# Fitting a nanobody to the helical face of a DUF4286 protein

How does a binder grip a surface where greasy and polar groups sit side by side? On this bacterial DUF4286 family protein, a largely helical site mixes proline, valine and phenylalanine with serine, glutamine and charged residues. Covering the nonpolar groups is favorable, but burying their polar neighbors without a partner carries a cost.

The target sequence: MSLYYIISCDAVPGEEENLDEFLSQRAVPFWVSQPGVRAVQVLGTILSDDSKRLIIIEVADLEDLERIQAQREHRHLRRQLLAYAGHATSQIYYTVAFVSAP

The starting nanobody: QVQLVESGGGSAQPGGSLRLSCAVSGSIFSKLILGWFRQAPGKQRELVARITGEDNTANYADSVKGRFTISRDNGWNTVYLQSNSLKPEDSAVYYCNVLDWDKSRREYLQYWGQGTQVTVSS

The two are predicted to dock like this:
């Protein structure tokens, strides 16, 4: 049963493309390379005036997430995120319901 | 299109070694995220090791840490898994895995090898 670590951030004005480059080329490779990570997805908004991004990391369990968060490279990655984003929050979610549609 | 050719599987005794290889063509090898997964009968496919692009940062499943080493050779466009101190629990089909960034689609395209069997006698 997966957990979802979701980071929400907004690009500093004018840094949207640089934020997207950082997320796709640095953050995704870091997370997807970690044992216990099942999927990584980065989402943006449409029909809005913001530059919000959601980084959704599906992990196998809390132990895996805690191990990953304890790495110096994780702390370094979060510091680099601040170069492109003005605000970042995160939360850990569990699945309430799921079904794949055909 | 990215193409993957795996080799190096086979049988080993406990404590033995095998070196798995995966030759990759069809993209800029130095920018790929490369990895090895394995799947034993009746079990889910699991990550064994992954190595990221330019800095060659490697990550390992706890069950293989210290025994297995992932590496890459940009000259031969090949990723390796050096598997030492093999145990019967390491018996599985091993799959080479590649993530290749497609800038126009803004997604990592995922490619899998056909698999190579590793069997460690009990």
């Amino acid at each position: 049963m997966s957990l979802y670590y979701i980071i929400s951030c907004d690009a500093v004005p004018g840094e949207e493309e640089n934020l997207d480059e950082f997320l796709s080329q640095r953050a995704v490779p870091f997370w997807v390379s970690q044992p216990g990570v099942r999927a990584v997805q980065v989402l943006g908004t449409i029909l809005s005036d913001d530059s919000k991004r959601l980084i959704i990391i599906e992990v196998a369990d809390l132990e895996d997430l805690e191990r990953i968060q304890a790495q110096r490279e994780h702390r370094h990655l979060r510091r680099q995120l601040l170069a492109y984003a003005g605000h970042a929050t995160s939360q850990i979610y569990y699945t309430v319901a799921f079904v794949s549609a055909p | 299109q990215v193409q993957l050719v795996e080799s190096g599987g086979g049988s080993a005794q406990p404590g033995g070694s095998l070196r798995l290889s995966c030759a990759v063509s069809g993209s800029i090898f130095s920018k790929l995220i490369l990895g090895w997964f394995r799947q034993a009968p009746g079990k889910q496919r699991e990550l064994v090791a992954r190595i990221t692009g330019e800095d060659n940062t490697a990550n390992y499943a706890d069950s293989v840490k210290g025994r297995f080493t992932i590496s890459r050779d940009n000259g031969w466009n090949t990723v390796y898994l050096q598997s030492n101190s093999l145990k019967p629990e390491d018996s599985a089909v091993y799959y080479c895995n590649v993530l290749d960034w497609d800038k126009s689609r803004r997604e990592y395209l995922q490619y899998w090898g056909q698999g190579t069997q590793v069997t460690v006698s009990s």

Every structure here is computed, and every binding outcome is a prediction drawn from those structures, not a measurement. Numbering runs sequentially along each chain and follows no antibody scheme. Each trial mutates the parent sequence, meaning the best design so far.

## CDR1 and the face of the helix

In the starting model, the binder's I33 (CDR1) and T52 (CDR2) rest on the target's P29. In CDR3, Y108 hydrogen-bonds to the backbone of target S24 and lies against target V28.

Trial 1. Do I33->Y, T52->I and Y108->W leave binding unchanged? Prediction: no, binding goes down. All three enlarge a contacting side chain, and tryptophan lacks tyrosine's hydroxyl. Crowding or a lost hydrogen bond could be responsible, but the variant has no reliable pose in which to check.

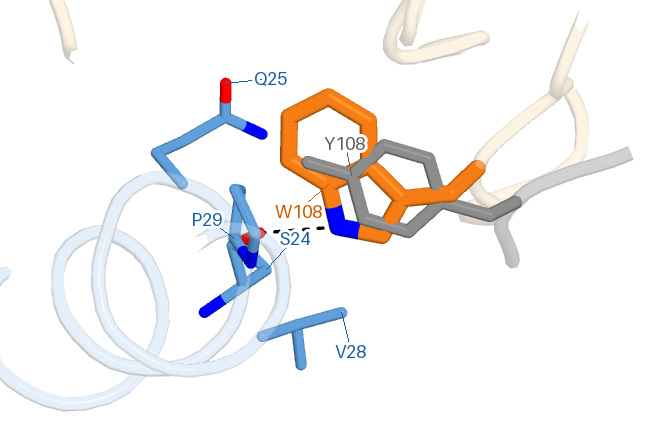
Y108->W beside target S24, V28 and P29, with the old side chain gray, the new one orange and target residues blue, as in every close-up. Dashes in these pictures mark polar contacts in a single prediction; only those that persist from model to model count as bonds in the text.

Trial 2. Would the L32->V, I33->V variant bind more weakly than the parent sequence, or more strongly? Prediction: more weakly. In the parent, binder L32 has no steady contact, while I33 touches target P29. Both side chains shrink, the model cannot place the variant confidently, and the cause stays open.

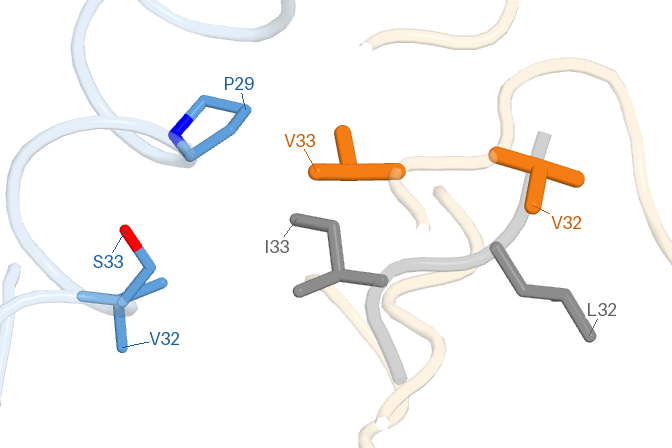
L32->V and I33->V near target P29, V32 and S33.

Trial 3. Is this a worse binder after K31->I, L32->V and E54->V? Prediction: no, it binds better. None of the old residues has a steady contact. Now binder V32 lies against target Q25 and P29, and V54 in CDR2 reaches Q25, though I31 still has no partner. Binder K103 in CDR3 gains a salt bridge to target E21, while N59, L99 and W101 give up some packing.

Trading two charges for nonpolar groups may help the loops settle onto the helix, but no single mutation can take the credit. All three carry forward into the new parent sequence.

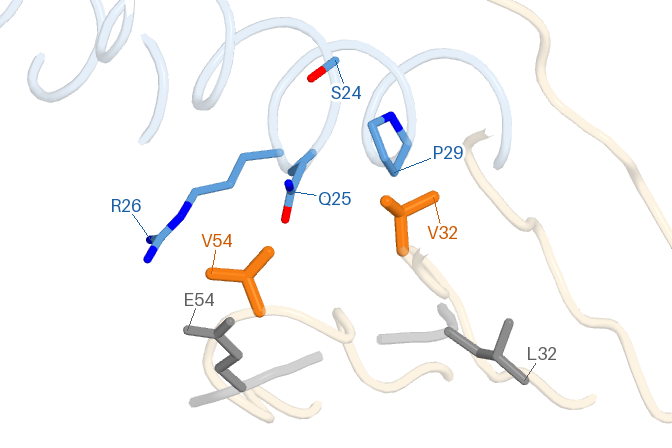
L32->V and E54->V near target Q25, R26 and P29, with the old binder laid onto the new pose.

Trial 4. Is binding preserved with V32->T and K103->F? Prediction: no, it is greatly reduced. Threonine puts a hydroxyl where binder V32 meets target Q25 and P29, and phenylalanine cannot replace lysine's salt bridge to target E21. Either could matter, and the variant's pose is too uncertain to tell.

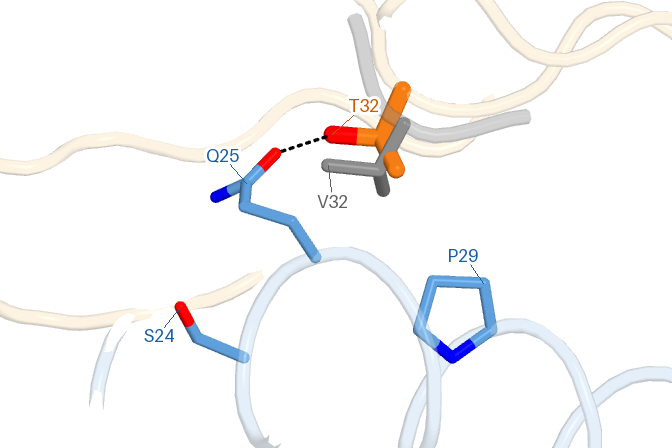
V32->T beside target S24, Q25 and P29.

## CDR2 and its charged neighbors

Trial 5. Does the binder attach better after V54->L? Prediction: no, about as before. Valine touches target Q25, whereas leucine finds no steady partner, which suggests that this contact contributes little. The parent sequence keeps valine.

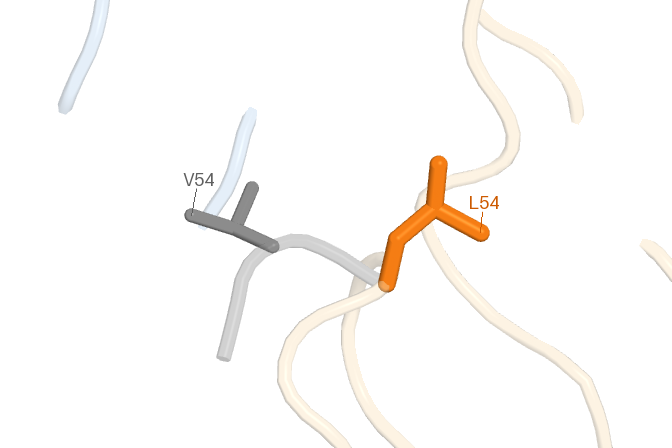
V54->L, with the old binder laid onto the new pose and no target residue close enough to draw.

Trial 6. Do R50->L, D55->Q and Y108->W leave binding unchanged? Prediction: no, it drops sharply. In the parent's CDR2, R50 hydrogen-bonds to target S33 and pairs with E73, while D55 forms a salt bridge to target R26. The mutations remove both charges, along with the Y108 hydroxyl near target S24. No dependable pose emerges to apportion the blame.

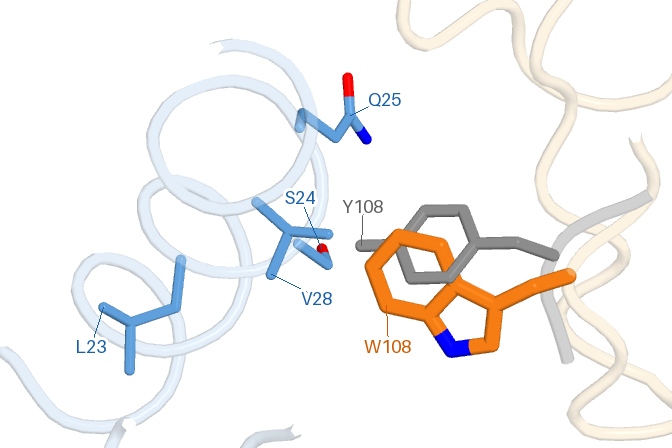
Y108->W near target S24, Q25 and V28, with the variant laid onto the parent's pose.

Trial 7. Would R50->M, D55->N and L99->Q make binding weaker or stronger? Prediction: probably neither; roughly equal. The salt bridges from binder positions 50 and 55 disappear, but M50 rests on target S33 and N55 hydrogen-bonds to target E73. In CDR3, Q99 loses leucine's faint contact with target V32.

Binder I33 now reaches that valine, and N59 engages target S33. These salt bridges therefore seem replaceable when other contacts compensate. The parent sequence stays.

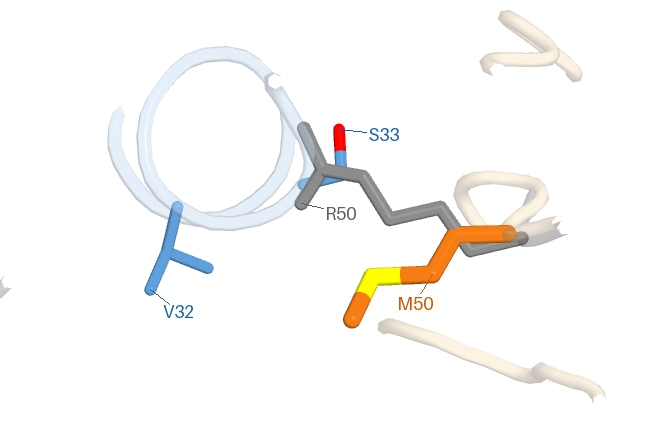
R50->M near target V32 and S33, with the old binder laid onto the new pose.

Trial 8. Is this a worse binder after I33->M, R50->Y and K103->R? Prediction: no, it binds about the same. Methionine still covers target P29, and arginine keeps the salt bridge to target E21. Tyrosine exchanges R50's polar bonds for packing on target P29 and S33, which framework F37 also reaches. The trade looks even, and none of it carries forward.

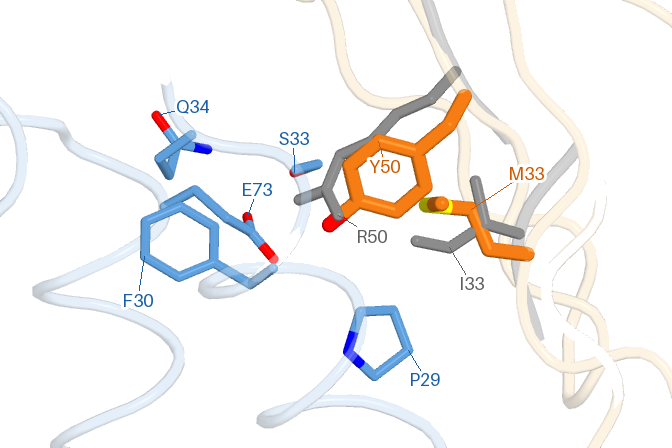
R50->Y and I33->M near target P29, S33 and E73.

Trial 9. Is binding preserved with I33->K and R50->K? Prediction: no, it is much reduced. Lysine keeps the charge at binder position 50, but at 33 it brings a charge to the nonpolar ring of target P29. Stripping water from that charge would be costly, although this remains an inference without a trustworthy pose.

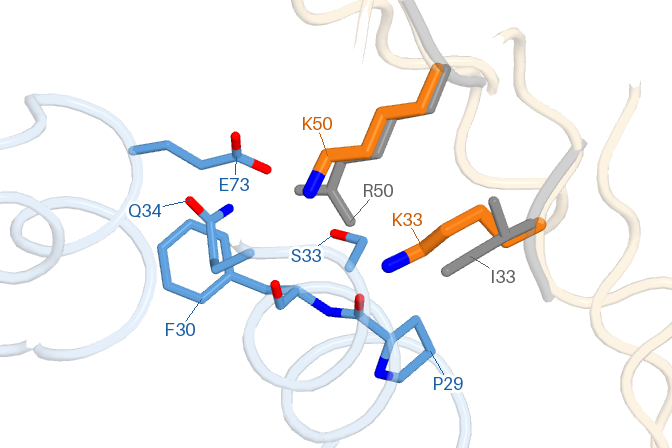
I33->K and R50->K near target P29, S33 and E73, with the variant laid onto the parent's pose.

## The flanks of the site

Trial 10. Does the binder attach better after V54->I, N59->Q and L99->N? Prediction: no, far less well. In the parent, V54 touches target Q25, N59 in CDR2 hydrogen-bonds to target E73, and L99 grazes target V32. Glutamine's extra length may misplace the amide at 59, but the pose is unresolved and the old contacts do little to explain so large a loss.

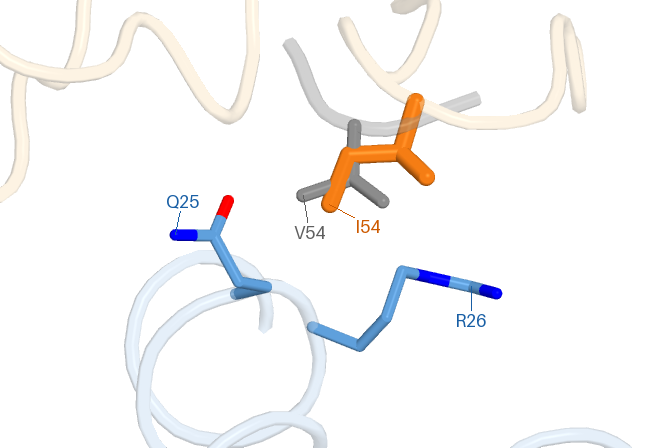
V54->I beside target Q25 and R26.

Trial 11. Do N59->A and K103->Y leave binding unchanged? Prediction: no, it goes down. Alanine cannot make asparagine's hydrogen bond to target E73, and tyrosine has no charge to offer target E21. Losing these polar links is a plausible cause, though the model is unsure where this variant sits.

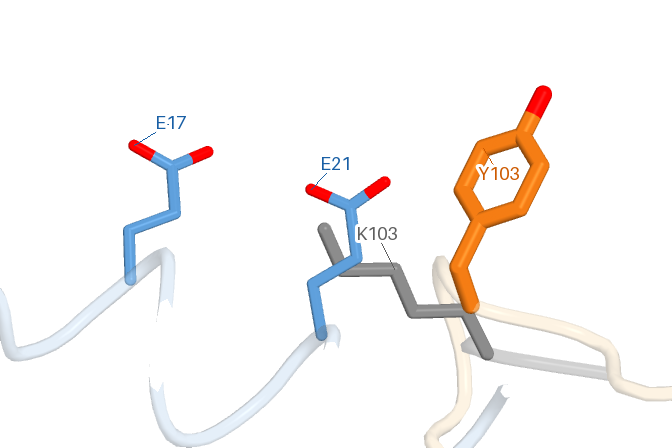
K103->Y near target E17 and E21.

Trial 12. Would V32->E, V54->I and N59->S make binding weaker or stronger? Prediction: much weaker, most likely. Glutamate brings a charge to the binder's contact with target Q25 and P29, isoleucine adds bulk beside Q25, and serine shortens the reach toward target E73. With no convincing pose, these effects cannot be separated.

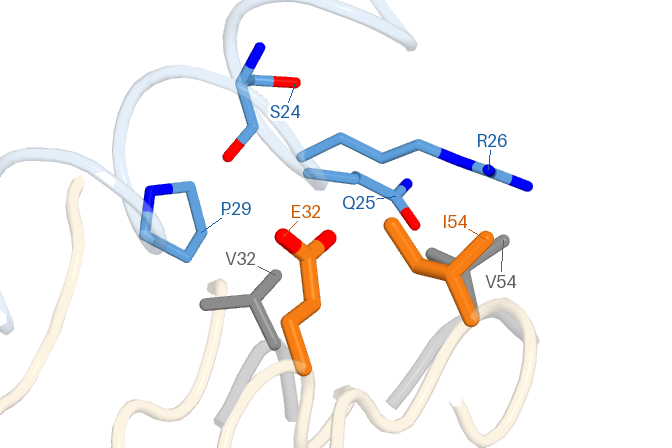
V32->E and V54->I near target Q25, R26 and P29, with the variant laid onto the parent's pose.

Trial 13. Is this a worse binder after V32->T and R50->P? Prediction: yes, it binds worse. Threonine again makes the contact with target Q25 and P29 more polar. Proline removes R50's links to target S33 and E73 and may distort the binder's backbone. The variant's own contacts are uncertain.

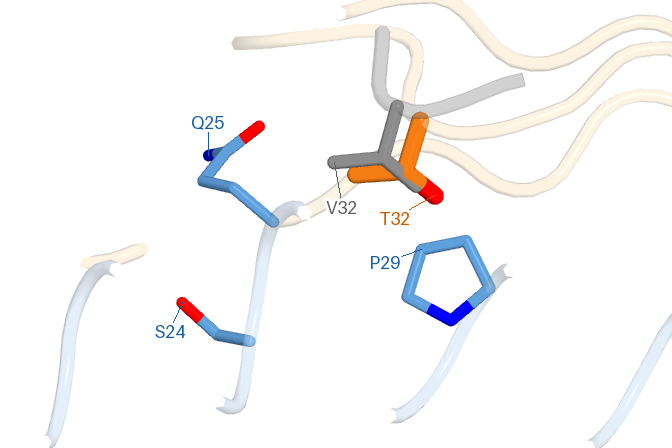
V32->T next to target S24, Q25 and P29.

## Around the target's P29 and F30

Trial 14. Is binding preserved with I33->V alone? Prediction: preserved and greatly improved. Valine, one carbon smaller, still rests on target P29. Binder N59 now hydrogen-bonds to target S33 and Q34 and lies against P35, while V54 leaves target Q25. The smaller side chain may let the binder reseat, and the mutation joins the parent sequence.

Trial 2 has the same valines at binder positions 32 and 33, yet is predicted to lose binding. It lacks I31 and V54, so the benefit apparently depends on one or both of them.

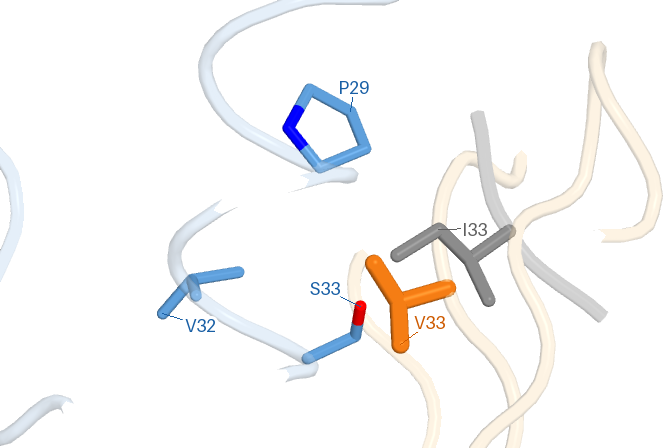
I33->V near target P29, V32 and S33.

Trial 15. Does the binder attach better after R50->L, D55->E and L99->A? Prediction: no, far less well. Leucine keeps contact with target S33 but loses the hydrogen bond that R50 makes, in this parent, to the backbone of target V32. Alanine gives up L99's light touch on that valine.

E55 still pairs with target R26, but its longer side chain brings negative charge close to target E73, and binder T57 loses contact with E73. Repulsion and the missing hydrogen bond may both contribute.

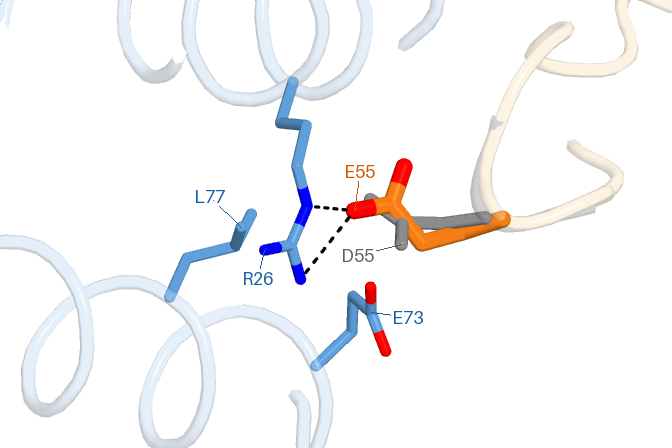
D55->E near target R26, E73 and L77.

Trial 16. Do G53->S and T57->I leave binding unchanged? Prediction: no, binding goes up. In CDR2, T57 touches target E73, while isoleucine also reaches target F30, a natural partner for a hydrocarbon side chain. Position 53 has no steady contact either way. The added packing is a likely explanation, though serine could help by restraining the loop. Both mutations carry forward.

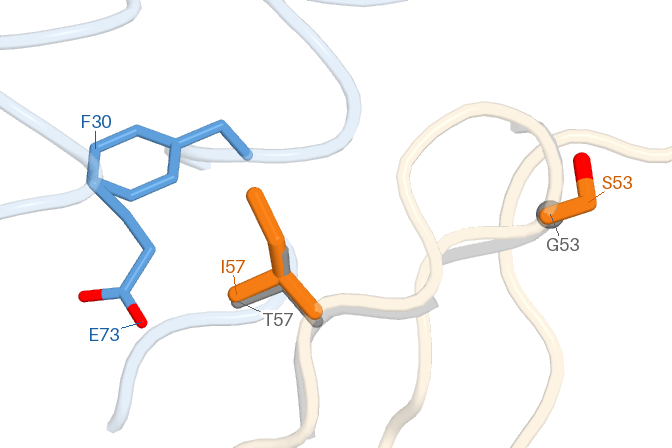
G53->S and T57->I near target F30 and E73.

## The polar rim

Trial 17. Would N59->G and Y108->R make binding weaker or stronger? Prediction: far weaker, most likely. Glycine deletes the side chain that fits against target S33, Q34 and P35. Arginine replaces the tyrosine that bonds to target S24 and covers V28. Both ends of the interface probably suffer, though no clear pose is available to confirm it.

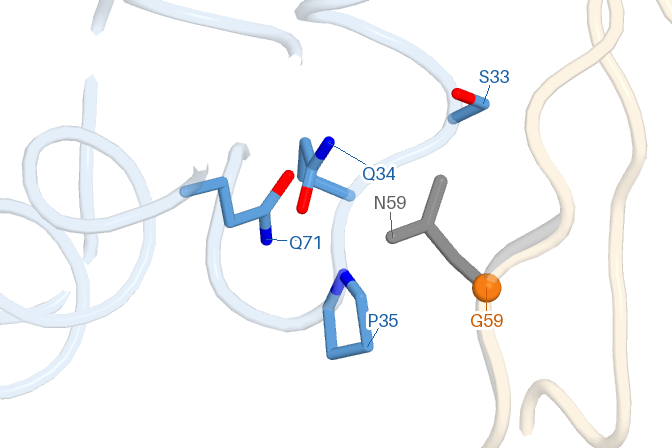
N59->G near target S33, Q34 and P35, with the variant laid onto the parent's pose.

Trial 18. Is this a worse binder after V32->R, D55->E and W101->Y? Prediction: yes, it binds worse. R32 keeps valine's packing and adds a hydrogen bond to target Q25. E55 retains the salt bridge to target R26, and Y101 in CDR3 keeps tryptophan's hydrogen bond to target S24 while also touching Q25.

Despite further gains elsewhere, binder S30 loses its bond to target Q25, V54 leaves R26, and K103 loses a salt bridge to E17. These losses may outweigh the gains, but the contacts do not settle it.

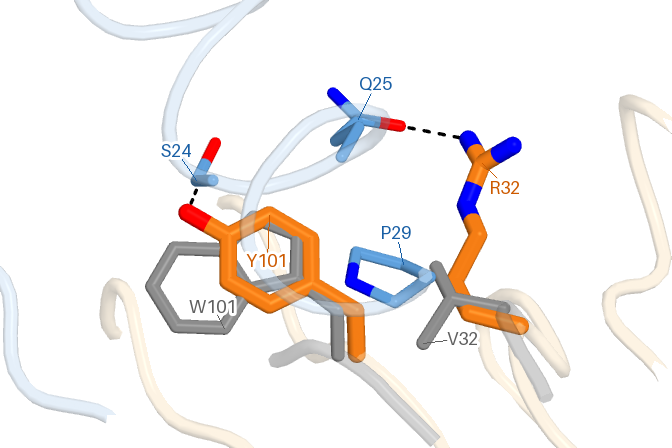
V32->R and W101->Y near target S24, Q25 and P29.

Trial 19. Is binding preserved with D55->Y? Prediction: no, it is sharply reduced. Tyrosine lies against target R26 and hydrogen-bonds to it and to Q80, but the salt bridge is gone. Binder V54 also loses its packing on R26, and Y108 its packing on target S24. Since neutral asparagine is tolerated in trial 7's combination, the ring's bulk may matter as well as the lost charge.

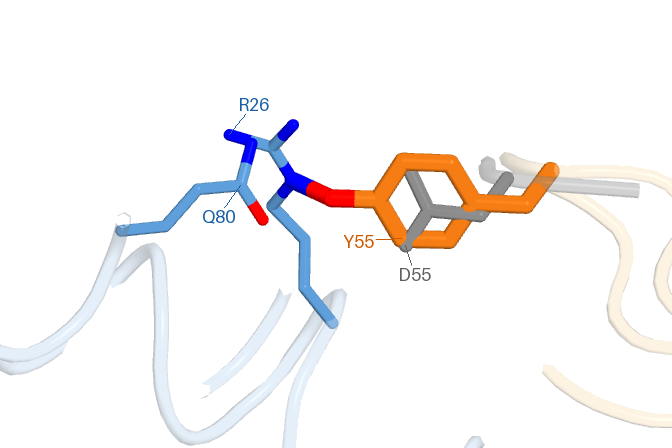
D55->Y near target R26 and Q80.

## What this target wants

The best design comes from trial 16 and carries K31->I, L32->V, I33->V, G53->S, E54->V and T57->I. It has a confidently modelled interface and is predicted to bind far better than the starting nanobody.

Its sequence: QVQLVESGGGSAQPGGSLRLSCAVSGSIFSIVVLGWFRQAPGKQRELVARITSVDNIANYADSVKGRFTISRDNGWNTVYLQSNSLKPEDSAVYYCNVLDWDKSRREYLQYWGQGTQVTVSS

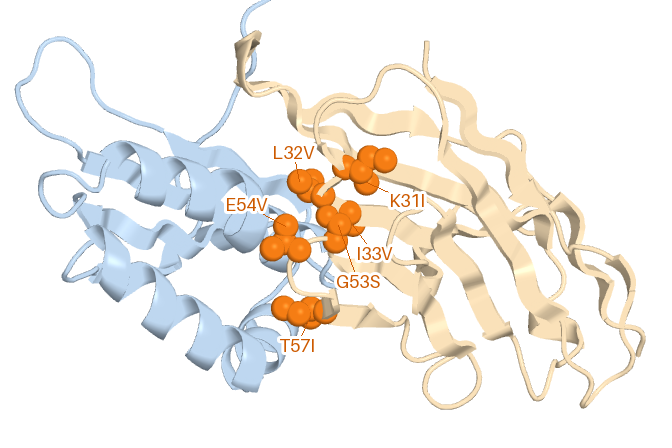
The final complex, with the target pale blue, the binder pale orange and side chains that differ from the start as orange spheres.

The predictions favor compact nonpolar side chains at the center: binder V32 and V33 on target P29, alongside T52, with I31 and V54 in the background. They also favor I57, introduced together with S53, reaching target F30.

Around that center, they favor well-placed polar partners. Binder N59 meets target S33 and Q34, R50 bonds to the backbone of target V32, and aromatic W101 and Y108 engage target S24. Binder D55 pairs with target R26, and a positive side chain at 103 faces target E17 and E21. Position 50 has some latitude, accepting methionine or tyrosine in certain combinations.

The predictions disfavor tyrosine at binder position 55. More tentatively, because these mutations only appear in groups, they argue against polar or charged residues at 32, lysine or tyrosine at 33, glutamate at 55, an uncharged residue at 103, and replacing N59 or Y108.